The patch of the bacterial nitrogen regulatory protein P-II covered by this nanobody lay where a helix met a beta sheet, with a short loop joining the two. It offered hydrophobic side chains, a scattering of charges, and a strand whose backbone was open to hydrogen bonding.

The target sequence was: MKEVKAYLKKHKVDAVVFALSKITALTGLSVVEVKGFGRGRGKTAGARIGAFEERLFDAPSIKLEVVCRDELVEEIISTIVAHAHTGLRSDGKIYVSHVENAVRISTGERGEDAV

The starting nanobody was: QVQLQESGGGLVQPGGSLRLSCAASGFYFLVANMYWVRQAPEKGLEWVSTIQGLFDDTYYKDSVKGRFTVSRDNAKNTLYLQMNSLKPEDAAQYYCAKGGRFIQFGGPPPMDIDYRGQGTQVTVSS

Modelled complex:
């Protein structure tokens, strides 16, 4: 099992989640609003821009969390990239991590059957 | 800080209508699963309606389906419950509730209430 975490721009969330909803083996996902802070990367010409850019909300502000079987990971990544891409800076990032176990609290199911 | 403030309750006659409102703050309203639940005296909480985050899919308890409509205005961070054809059995304290952050594909999300408001009273009597 894997967890896919994606940090996305707020206005891309609808398109990404709608596209992910068409993956029939995927039961759902979690969405969280986050605040990111950065230095003014790419702006070194004497102006301090980092905090100003953060206040303009140009950085990713939404985290998606998806737990899935290993075989779905590449389809999920490809779907997120295809619908989150703008070609501009700060399009976001995707991280993949291993999930050792899952438990569905209502039934006590374990492992991939709990996903 | 999550805040949910219900309003719009009151006394109506059978067959009457009420519109409940819930002003929400302290979370990203667009992606939140939102619920209406109710509690009659000496009874447990009863699920009434769900509106799922992002896509606004709606779900209703069978006994209210066709009479109640859940909706929301994401620009105003406000959840609504339009209640028509009210019956004495609908009399209860009505609560607005915020669910967890899980979006279920292809069905109603599990009811996982993180927060609820103080409620608003609906009374139905002739």
């Amino acid at each position: 099992m894997k967890e896919v975490k994606a940090y996305l721009k707020k206005h891309k969330v609808d398109a990404v989640v709608f596209a992910l909803s068409k993956i029939t083996a995927l039961t759902g996902l979690s969405v969280v609003e986050v605040k990111g802070f950065g230095r003014g990367r790419g702006k070194t010409a004497g102006a301090r821009i980092g905090a100003f850019e953060e206040r303009l909300f140009d950085a990713p502000s939404i985290k998606l969390e998806v737990v899935c079987r290993d075989e779905l990971v590449e389809e999920i990544i490809s779907t997120i990239v295809a619908h989150a891409h703008t070609g501009l800076r700060s399009d976001g990032k995707i991280y993949v991590s291993h999930v050792e176990n899952a438990v569905r609290i209502s039934t006590g199911e374990r492992g991939e059957d709990a996903v | 800080q999550v805040q949910l403030q219900e309003s719009g309750g009151g006394l109506v006659q059978p067959g009457g209508s009420l519109r409940l409102s819930c002003a929400a703050s302290g979370f990203y309203f667009l992606v939140a699963n939102m619920y209406w639940v109710r509690q009659a005296p000496e009874k447990g909480l009863e699920w009434v309606s769900t509106i799922q985050g992002l896509f606004d899919d709606t779900y209703y308890k069978d006994s209210v389906k066709g009479r109640f409509t859940v909706s929301r205005d994401n620009a105003k961070n406000t959840l609504y419950l339009q209640m028509n054809s009210l019956k004495p059995e609908d009399a209860a304290q009505y609560y607005c509730a915020k669910g967890g952050r899980f979006i279920q594909f292809g069905g109603p999300p599990p009811m996982d209430i993180d927060y609820r408001g103080q409620g608003t009273q609906v009374t139905v009597s002739s």

Every structure and binding effect described here was predicted by computation, and none was measured. Residues are numbered sequentially along each chain, without an antibody numbering scheme.

In the starting model, all three of the nanobody's binding loops reached the target. CDR1 contributed Tyr28 and Val31, CDR2 set Leu54 and Phe55 against the helix, and CDR3 ran along the open strand from Arg101 to Phe105. Each trial made one substitution in the nanobody and was compared with the reference, meaning the best design up to that point.

The first trial, p.Val31Trp in CDR1, came out behind in the prediction. The nanobody's valine had rested against a target valine that happened to share its number, Val31. With tryptophan, the complex could not be modelled with confidence, so a poor fit of the bulky ring was only an inference. The starting design remained the reference.

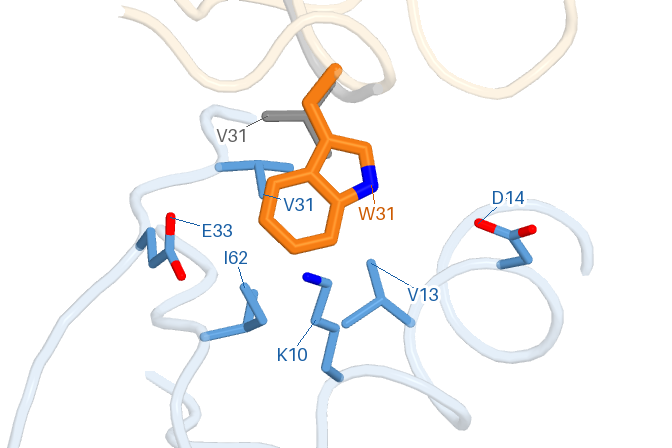
The p.Val31Trp site, with the old side chain in gray, the new one in orange, and target residues including Lys10, Val31 and Ile62 in blue. Here and below, any dashes link polar atoms that lie close in one sampled model; the text goes by what most predictions agree on, which may be fewer bonds.

In CDR3, p.Phe102Arg brought a predicted gain. Phenylalanine had lain against the target's Gly28 and Leu29, and arginine preserved that packing while adding a hydrogen bond to target Thr27. Arginine has a hydrocarbon stem and a polar tip, which probably suited a surface with a threonine at its border. Although the nanobody's Leu54 lost contact with target Val13, this variant became the reference.

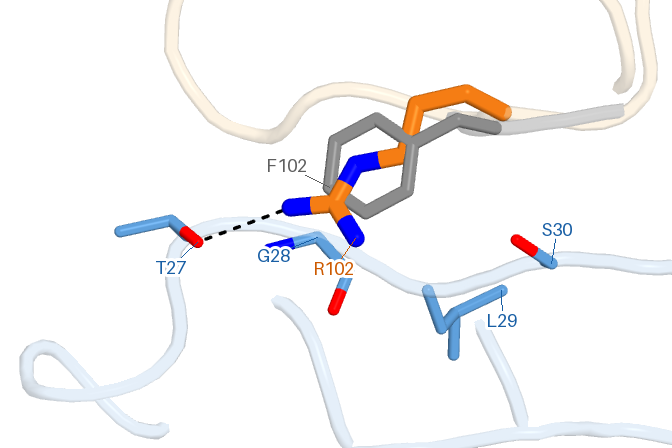
The p.Phe102Arg substitution beside target Thr27, Gly28, Leu29 and Ser30.

With p.Val31Ile, predicted affinity was higher. Isoleucine still touched the target's Val31 and also reached its Val32, while the nanobody's Leu54 regained target Val13. Isoleucine branches close to the backbone, as valine does, but has an extra carbon that seemed to fill a little spare room over the strand. Ile31 was carried forward alongside Arg102.

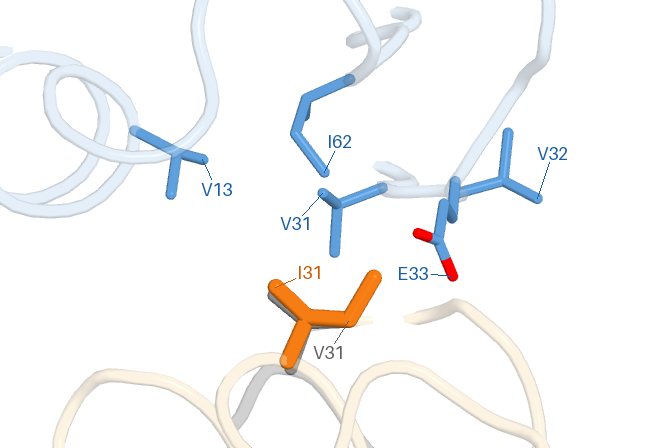
The p.Val31Ile substitution among target Val13, Val31, Val32, Glu33 and Ile62.

The CDR3 substitution p.Arg101Asn left predicted affinity about the same. Both residues made a backbone hydrogen bond with target Val31 and leaned on target Val32, though the contact between nanobody Leu54 and target Val13 dropped out again. A bond between backbones needs no particular side chain, which may explain the tolerance. The reference kept Arg101.

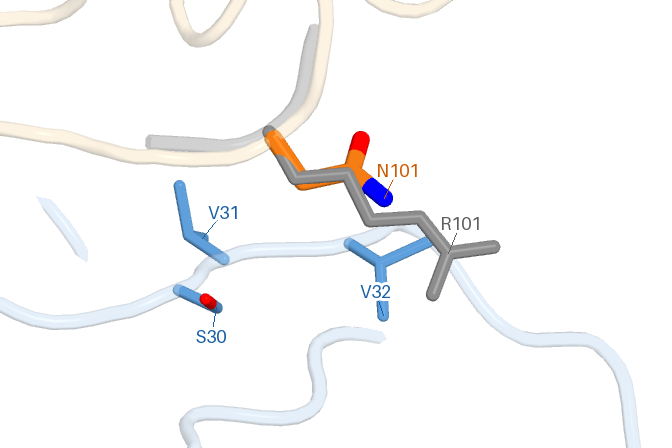
A view of p.Arg101Asn with target Ser30, Val31 and Val32.

Back in CDR1, p.Ile31Trp produced a large predicted loss and was set aside. Tryptophan gave up the target's Val31 and Val32 and settled against its Lys10 and Ile62, both partners of the nanobody's Tyr28. Tyr28 in turn lost Ile62, and nanobody Leu54 lost target Val13. The ring was apparently too big for the isoleucine's place and intruded on a neighbour's.

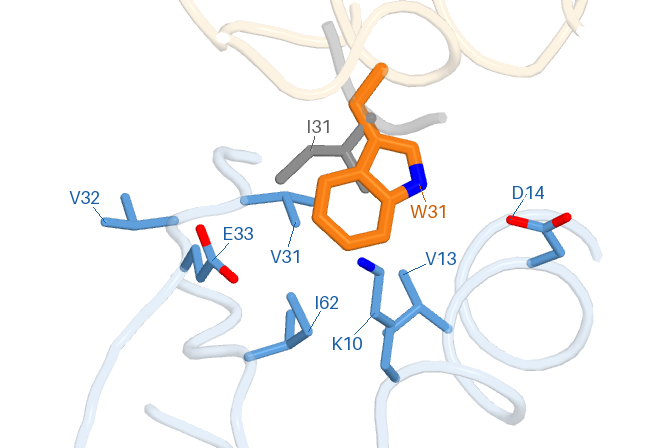
The p.Ile31Trp site, with target residues including Lys10, Val31, Val32 and Ile62.

The trial of p.Arg102Leu came out far behind in the prediction, so Arg102 stayed. Arginine had combined packing on target Gly28 and Leu29 with a hydrogen bond to Thr27, a bond that leucine's side chain cannot make. That could have contributed, but the variant gave no reliable bound structure to inspect.

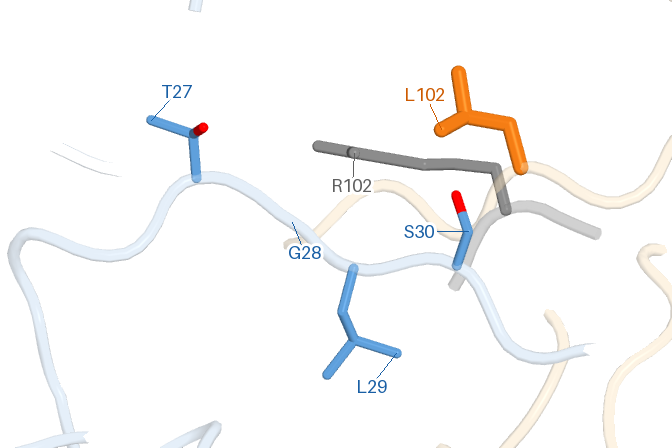
The p.Arg102Leu substitution next to the target stretch from Thr27 to Ser30.

For p.Tyr28Ile in CDR1, predicted affinity was much lower. Isoleucine touched the same target residues as tyrosine, namely Lys10, Glu33 and Ile62, while the nanobody's Ile31 slipped off target Val32. These contacts hardly explained so large an effect, although a broad, flat ring may have covered the long lysine and glutamate side chains better. Tyr28 was retained.

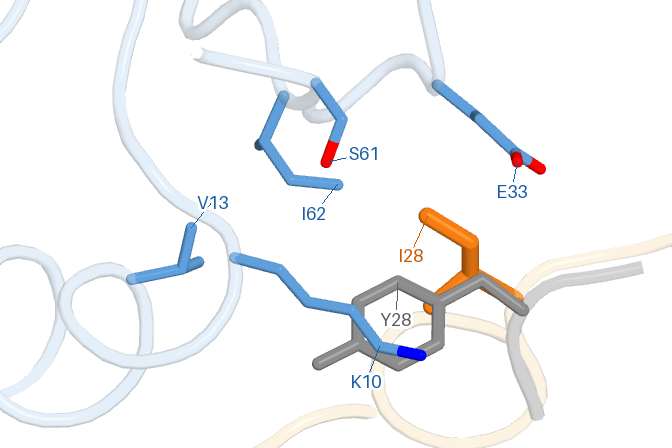
A view of p.Tyr28Ile with target Lys10, Val13, Glu33, Ser61 and Ile62.

Next came p.Phe105His in CDR3, a large predicted loss that left the reference unchanged. Phenylalanine had nestled between Val17, Leu20 and Ser21 of the target helix and the target segment from Leu26 to Leu29, with a backbone hydrogen bond to Thr27. The histidine variant could not be placed reliably on the target. Its smaller, more polar ring was presumably a poor match for this largely hydrophobic hollow.

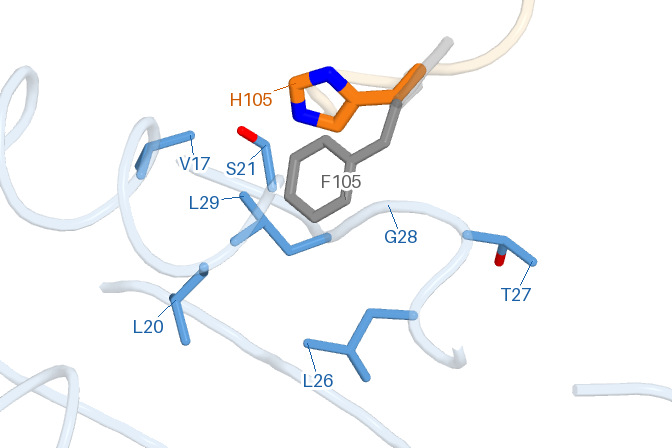
The p.Phe105His variant laid onto the earlier design's pose, with target Val17, Leu20, Ser21 and Leu26 to Leu29.

After p.Phe27Asn in CDR1, the design fell far behind in the prediction and was dropped. Phe27 had only grazed target Glu33, and the variant's binding position was uncertain, so interface contacts did not account for the result. One possibility was that the phenylalanine supported the shape of CDR1, as aromatic residues near the start of this loop often do.

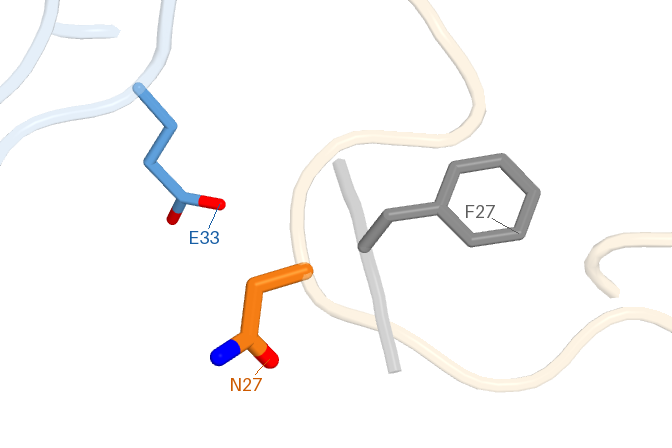
The p.Phe27Asn variant overlaid on the earlier design's pose, with target Glu33.

In CDR2, p.Leu54Trp sharply lowered predicted affinity. Leucine had sat against Val13, Asp14 and Val17 on the target helix, and tryptophan kept those partners while adding a hydrogen bond to Asp14. Elsewhere, however, nanobody Ile31 lost target Val32 and nanobody Arg102 lost target Leu29. The larger ring may have nudged the other loops away from the strand, at a cost the new bond could not repay. Leu54 stayed.

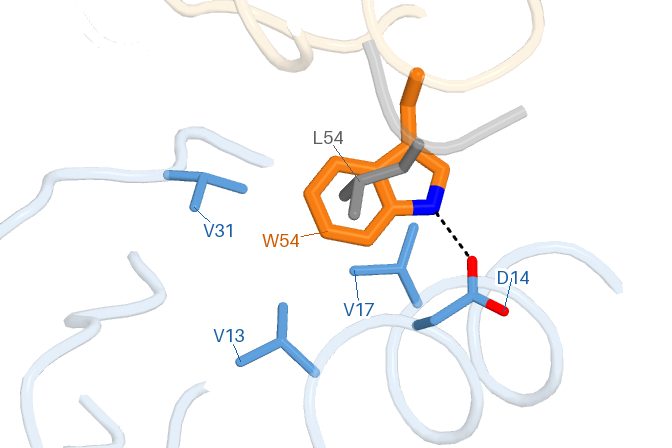
The p.Leu54Trp substitution with target Val13, Asp14, Val17 and Val31.

The substitution p.Tyr28Arg led to a steep predicted loss and was not kept. Arginine still touched target Lys10 and formed a salt bridge with Asp14, but it abandoned the tyrosine's contacts with Glu33 and Ile62. The nanobody's Phe55 also parted from target Phe18. Together with the isoleucine result, this suggested that the tyrosine's shape mattered more than a new charge pair.

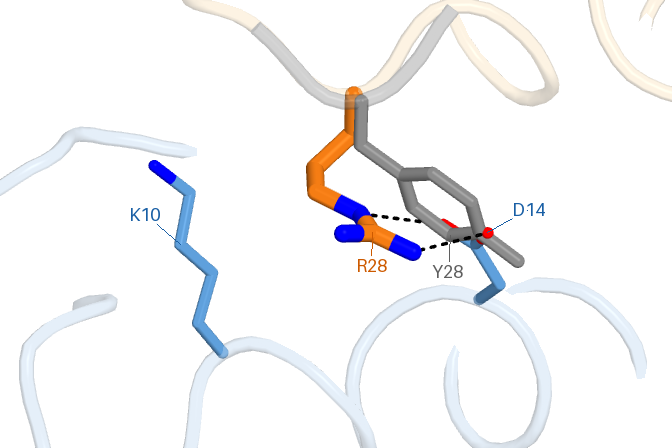
The p.Tyr28Arg site with target Lys10 and Asp14, showing the old binder laid onto the new pose.

Nearby, p.Leu30Ile finished roughly level in the prediction. Leucine had only brushed target Asp14, and isoleucine made no consistent contact with the target. Neither hydrophobic side chain seemed to offer much to an acidic neighbour, and the reference stood.

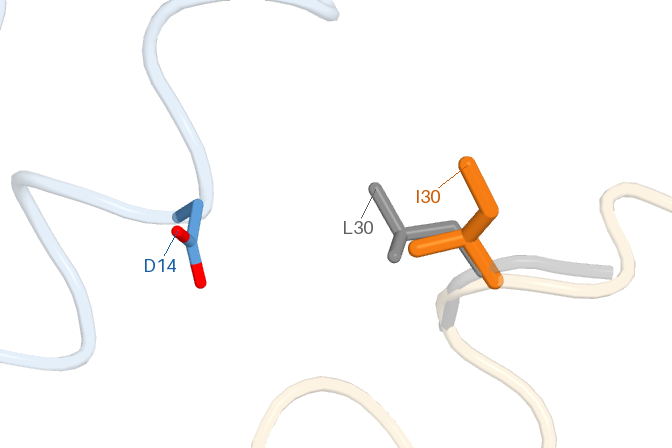
A view of p.Leu30Ile with target Asp14.

With p.Arg102Gln, the nanobody came out far behind in the prediction. Glutamine made hydrogen bonds to the target's Leu29 backbone and to its Ser30, but lacked arginine's bond to Thr27 and its packing against Gly28 and Leu29. Since phenylalanine and leucine had also trailed arginine, the position appeared to favor length and a polar tip together. Arg102 was kept.

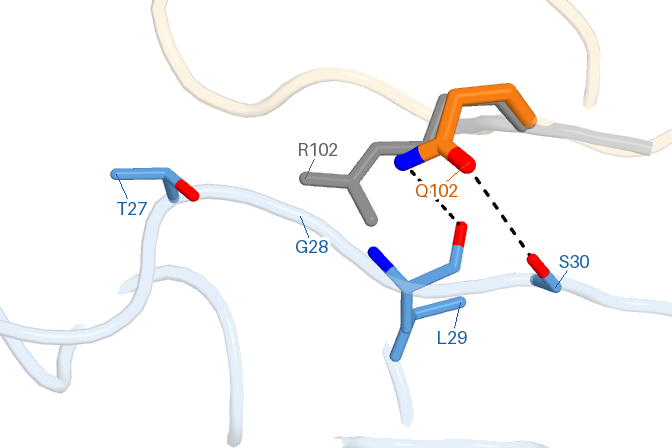
The p.Arg102Gln substitution alongside target Thr27, Gly28, Leu29 and Ser30.

The CDR1 substitution p.Leu30Arg raised predicted affinity. Where leucine had made only glancing contact with target Asp14, arginine formed a salt bridge. A long, positively charged side chain was a natural partner for that carboxylate, and probably supplied what leucine and isoleucine could not. Arg30 joined Ile31 and Arg102 in the reference.

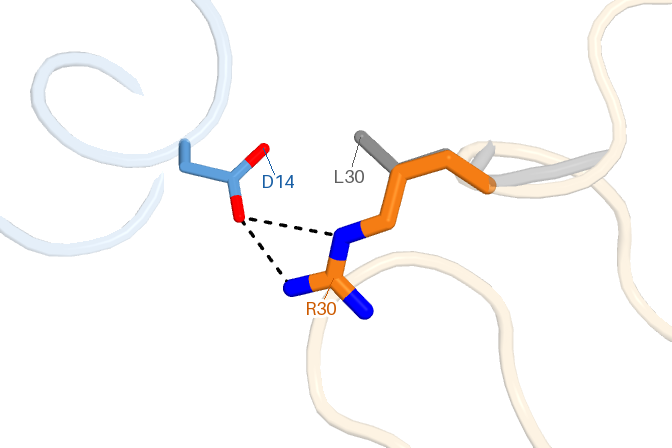
The p.Leu30Arg site with target Asp14.

In CDR2, p.Phe55Tyr registered a predicted loss. Phenylalanine had rested on target Val17, Phe18 and Ser21. Tyrosine held on to Val17 and Phe18 and made hydrogen bonds to the Val17 backbone and to Ser21. A hydroxyl must shed water to enter an interface, and these bonds may not have covered that cost. The reference retained Phe55.

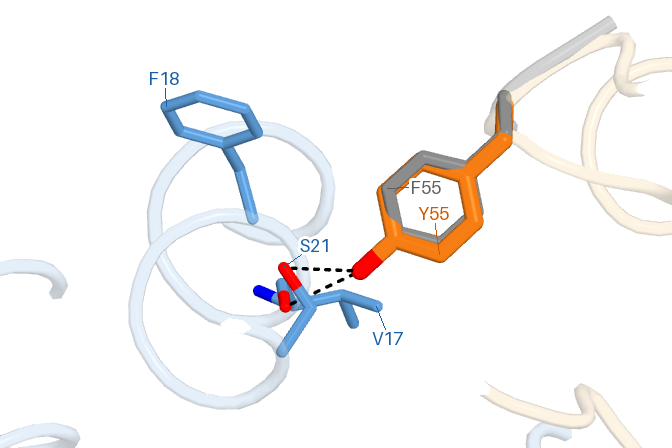
The p.Phe55Tyr substitution beside target Val17, Phe18 and Ser21.

Tried again with Arg30 now present, p.Arg101Asn made no appreciable difference to predicted affinity. In this reference, Arg101 had a salt bridge to target Glu65 and touched Ser30. Asparagine lost both but preserved the backbone bond to target Val31 and the contact with Val32, suggesting that the salt bridge added little. Arg101 remained in place.

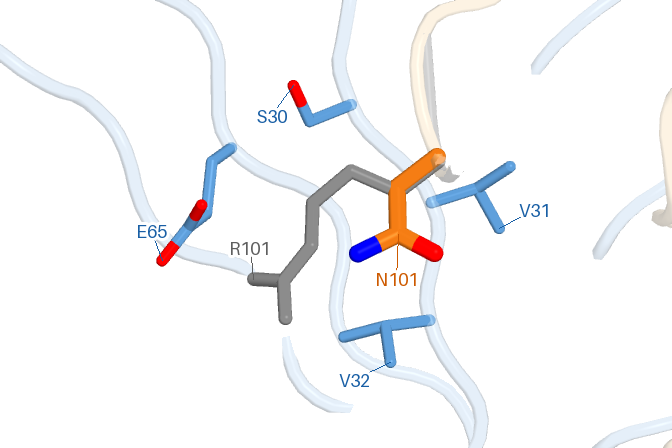
A view of p.Arg101Asn with target Ser30, Val31, Val32 and Glu65.

For p.Ile31Leu, predicted affinity was lower, and Ile31 stayed. Both isomers touched the target's Val31 and Val32, so their contact partners did not explain the difference. Leucine branches one carbon farther from the backbone and may have fitted the space less snugly.

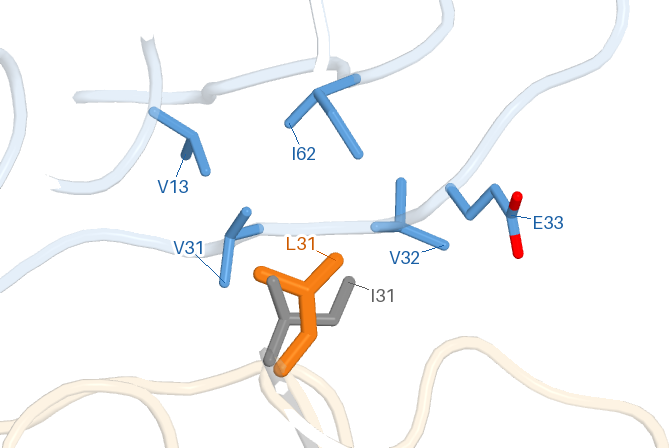
The p.Ile31Leu substitution among target Val13, Val31, Val32, Glu33 and Ile62.

The best design overall carried p.Leu30Arg, p.Val31Ile and p.Phe102Arg. It came out far ahead of the starting nanobody in the prediction, and its interface was modelled with confidence.

Its sequence was: QVQLQESGGGLVQPGGSLRLSCAASGFYFRIANMYWVRQAPEKGLEWVSTIQGLFDDTYYKDSVKGRFTVSRDNAKNTLYLQMNSLKPEDAAQYYCAKGGRRIQFGGPPPMDIDYRGQGTQVTVSS

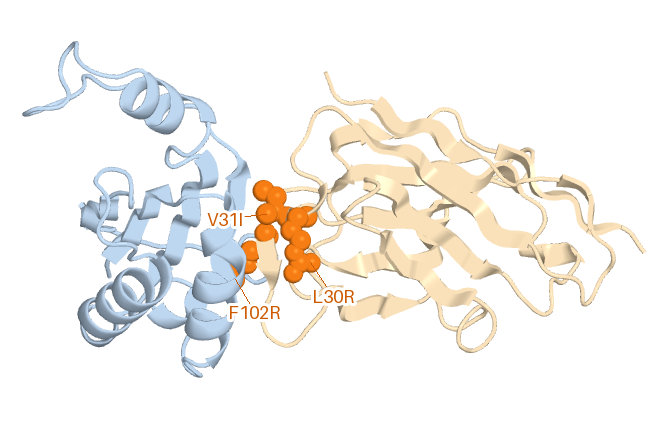
The whole final complex, with the target in pale blue, the nanobody in pale orange, and the side chains introduced by p.Leu30Arg, p.Val31Ile and p.Phe102Arg as orange spheres.

Against this face of P-II, the predictions favored a CDR3 that paired with the target's backbone, with nanobody residues 101, 103 and 105 bonding to target Val31, Leu29 and Thr27, respectively. Along that stretch they preferred phenylalanine at 105, in the hollow beside the helix, and arginine at 102, where it could both pack and reach target Thr27. Position 101 accepted arginine or asparagine about equally.

In CDR1, the predictions favored tyrosine at 28 across target Lys10, Glu33 and Ile62, arginine at 30 opposite target Asp14, and isoleucine at 31 against the strand's valines. They also favored keeping the nanobody's Phe27 despite its marginal contact. In CDR2, they preferred the hydrophobic Leu54 and Phe55 on the helix.

The predictions argued against tryptophan at nanobody positions 31 and 54, more polar rings at 55 and 105, isoleucine or arginine at 28, and leucine or glutamine at 102. New hydrogen bonds and salt bridges accompanied predicted gains at 30 and 102, where the residue gave up no substantial packing of its own, but they did not rescue substitutions that disturbed a close fit.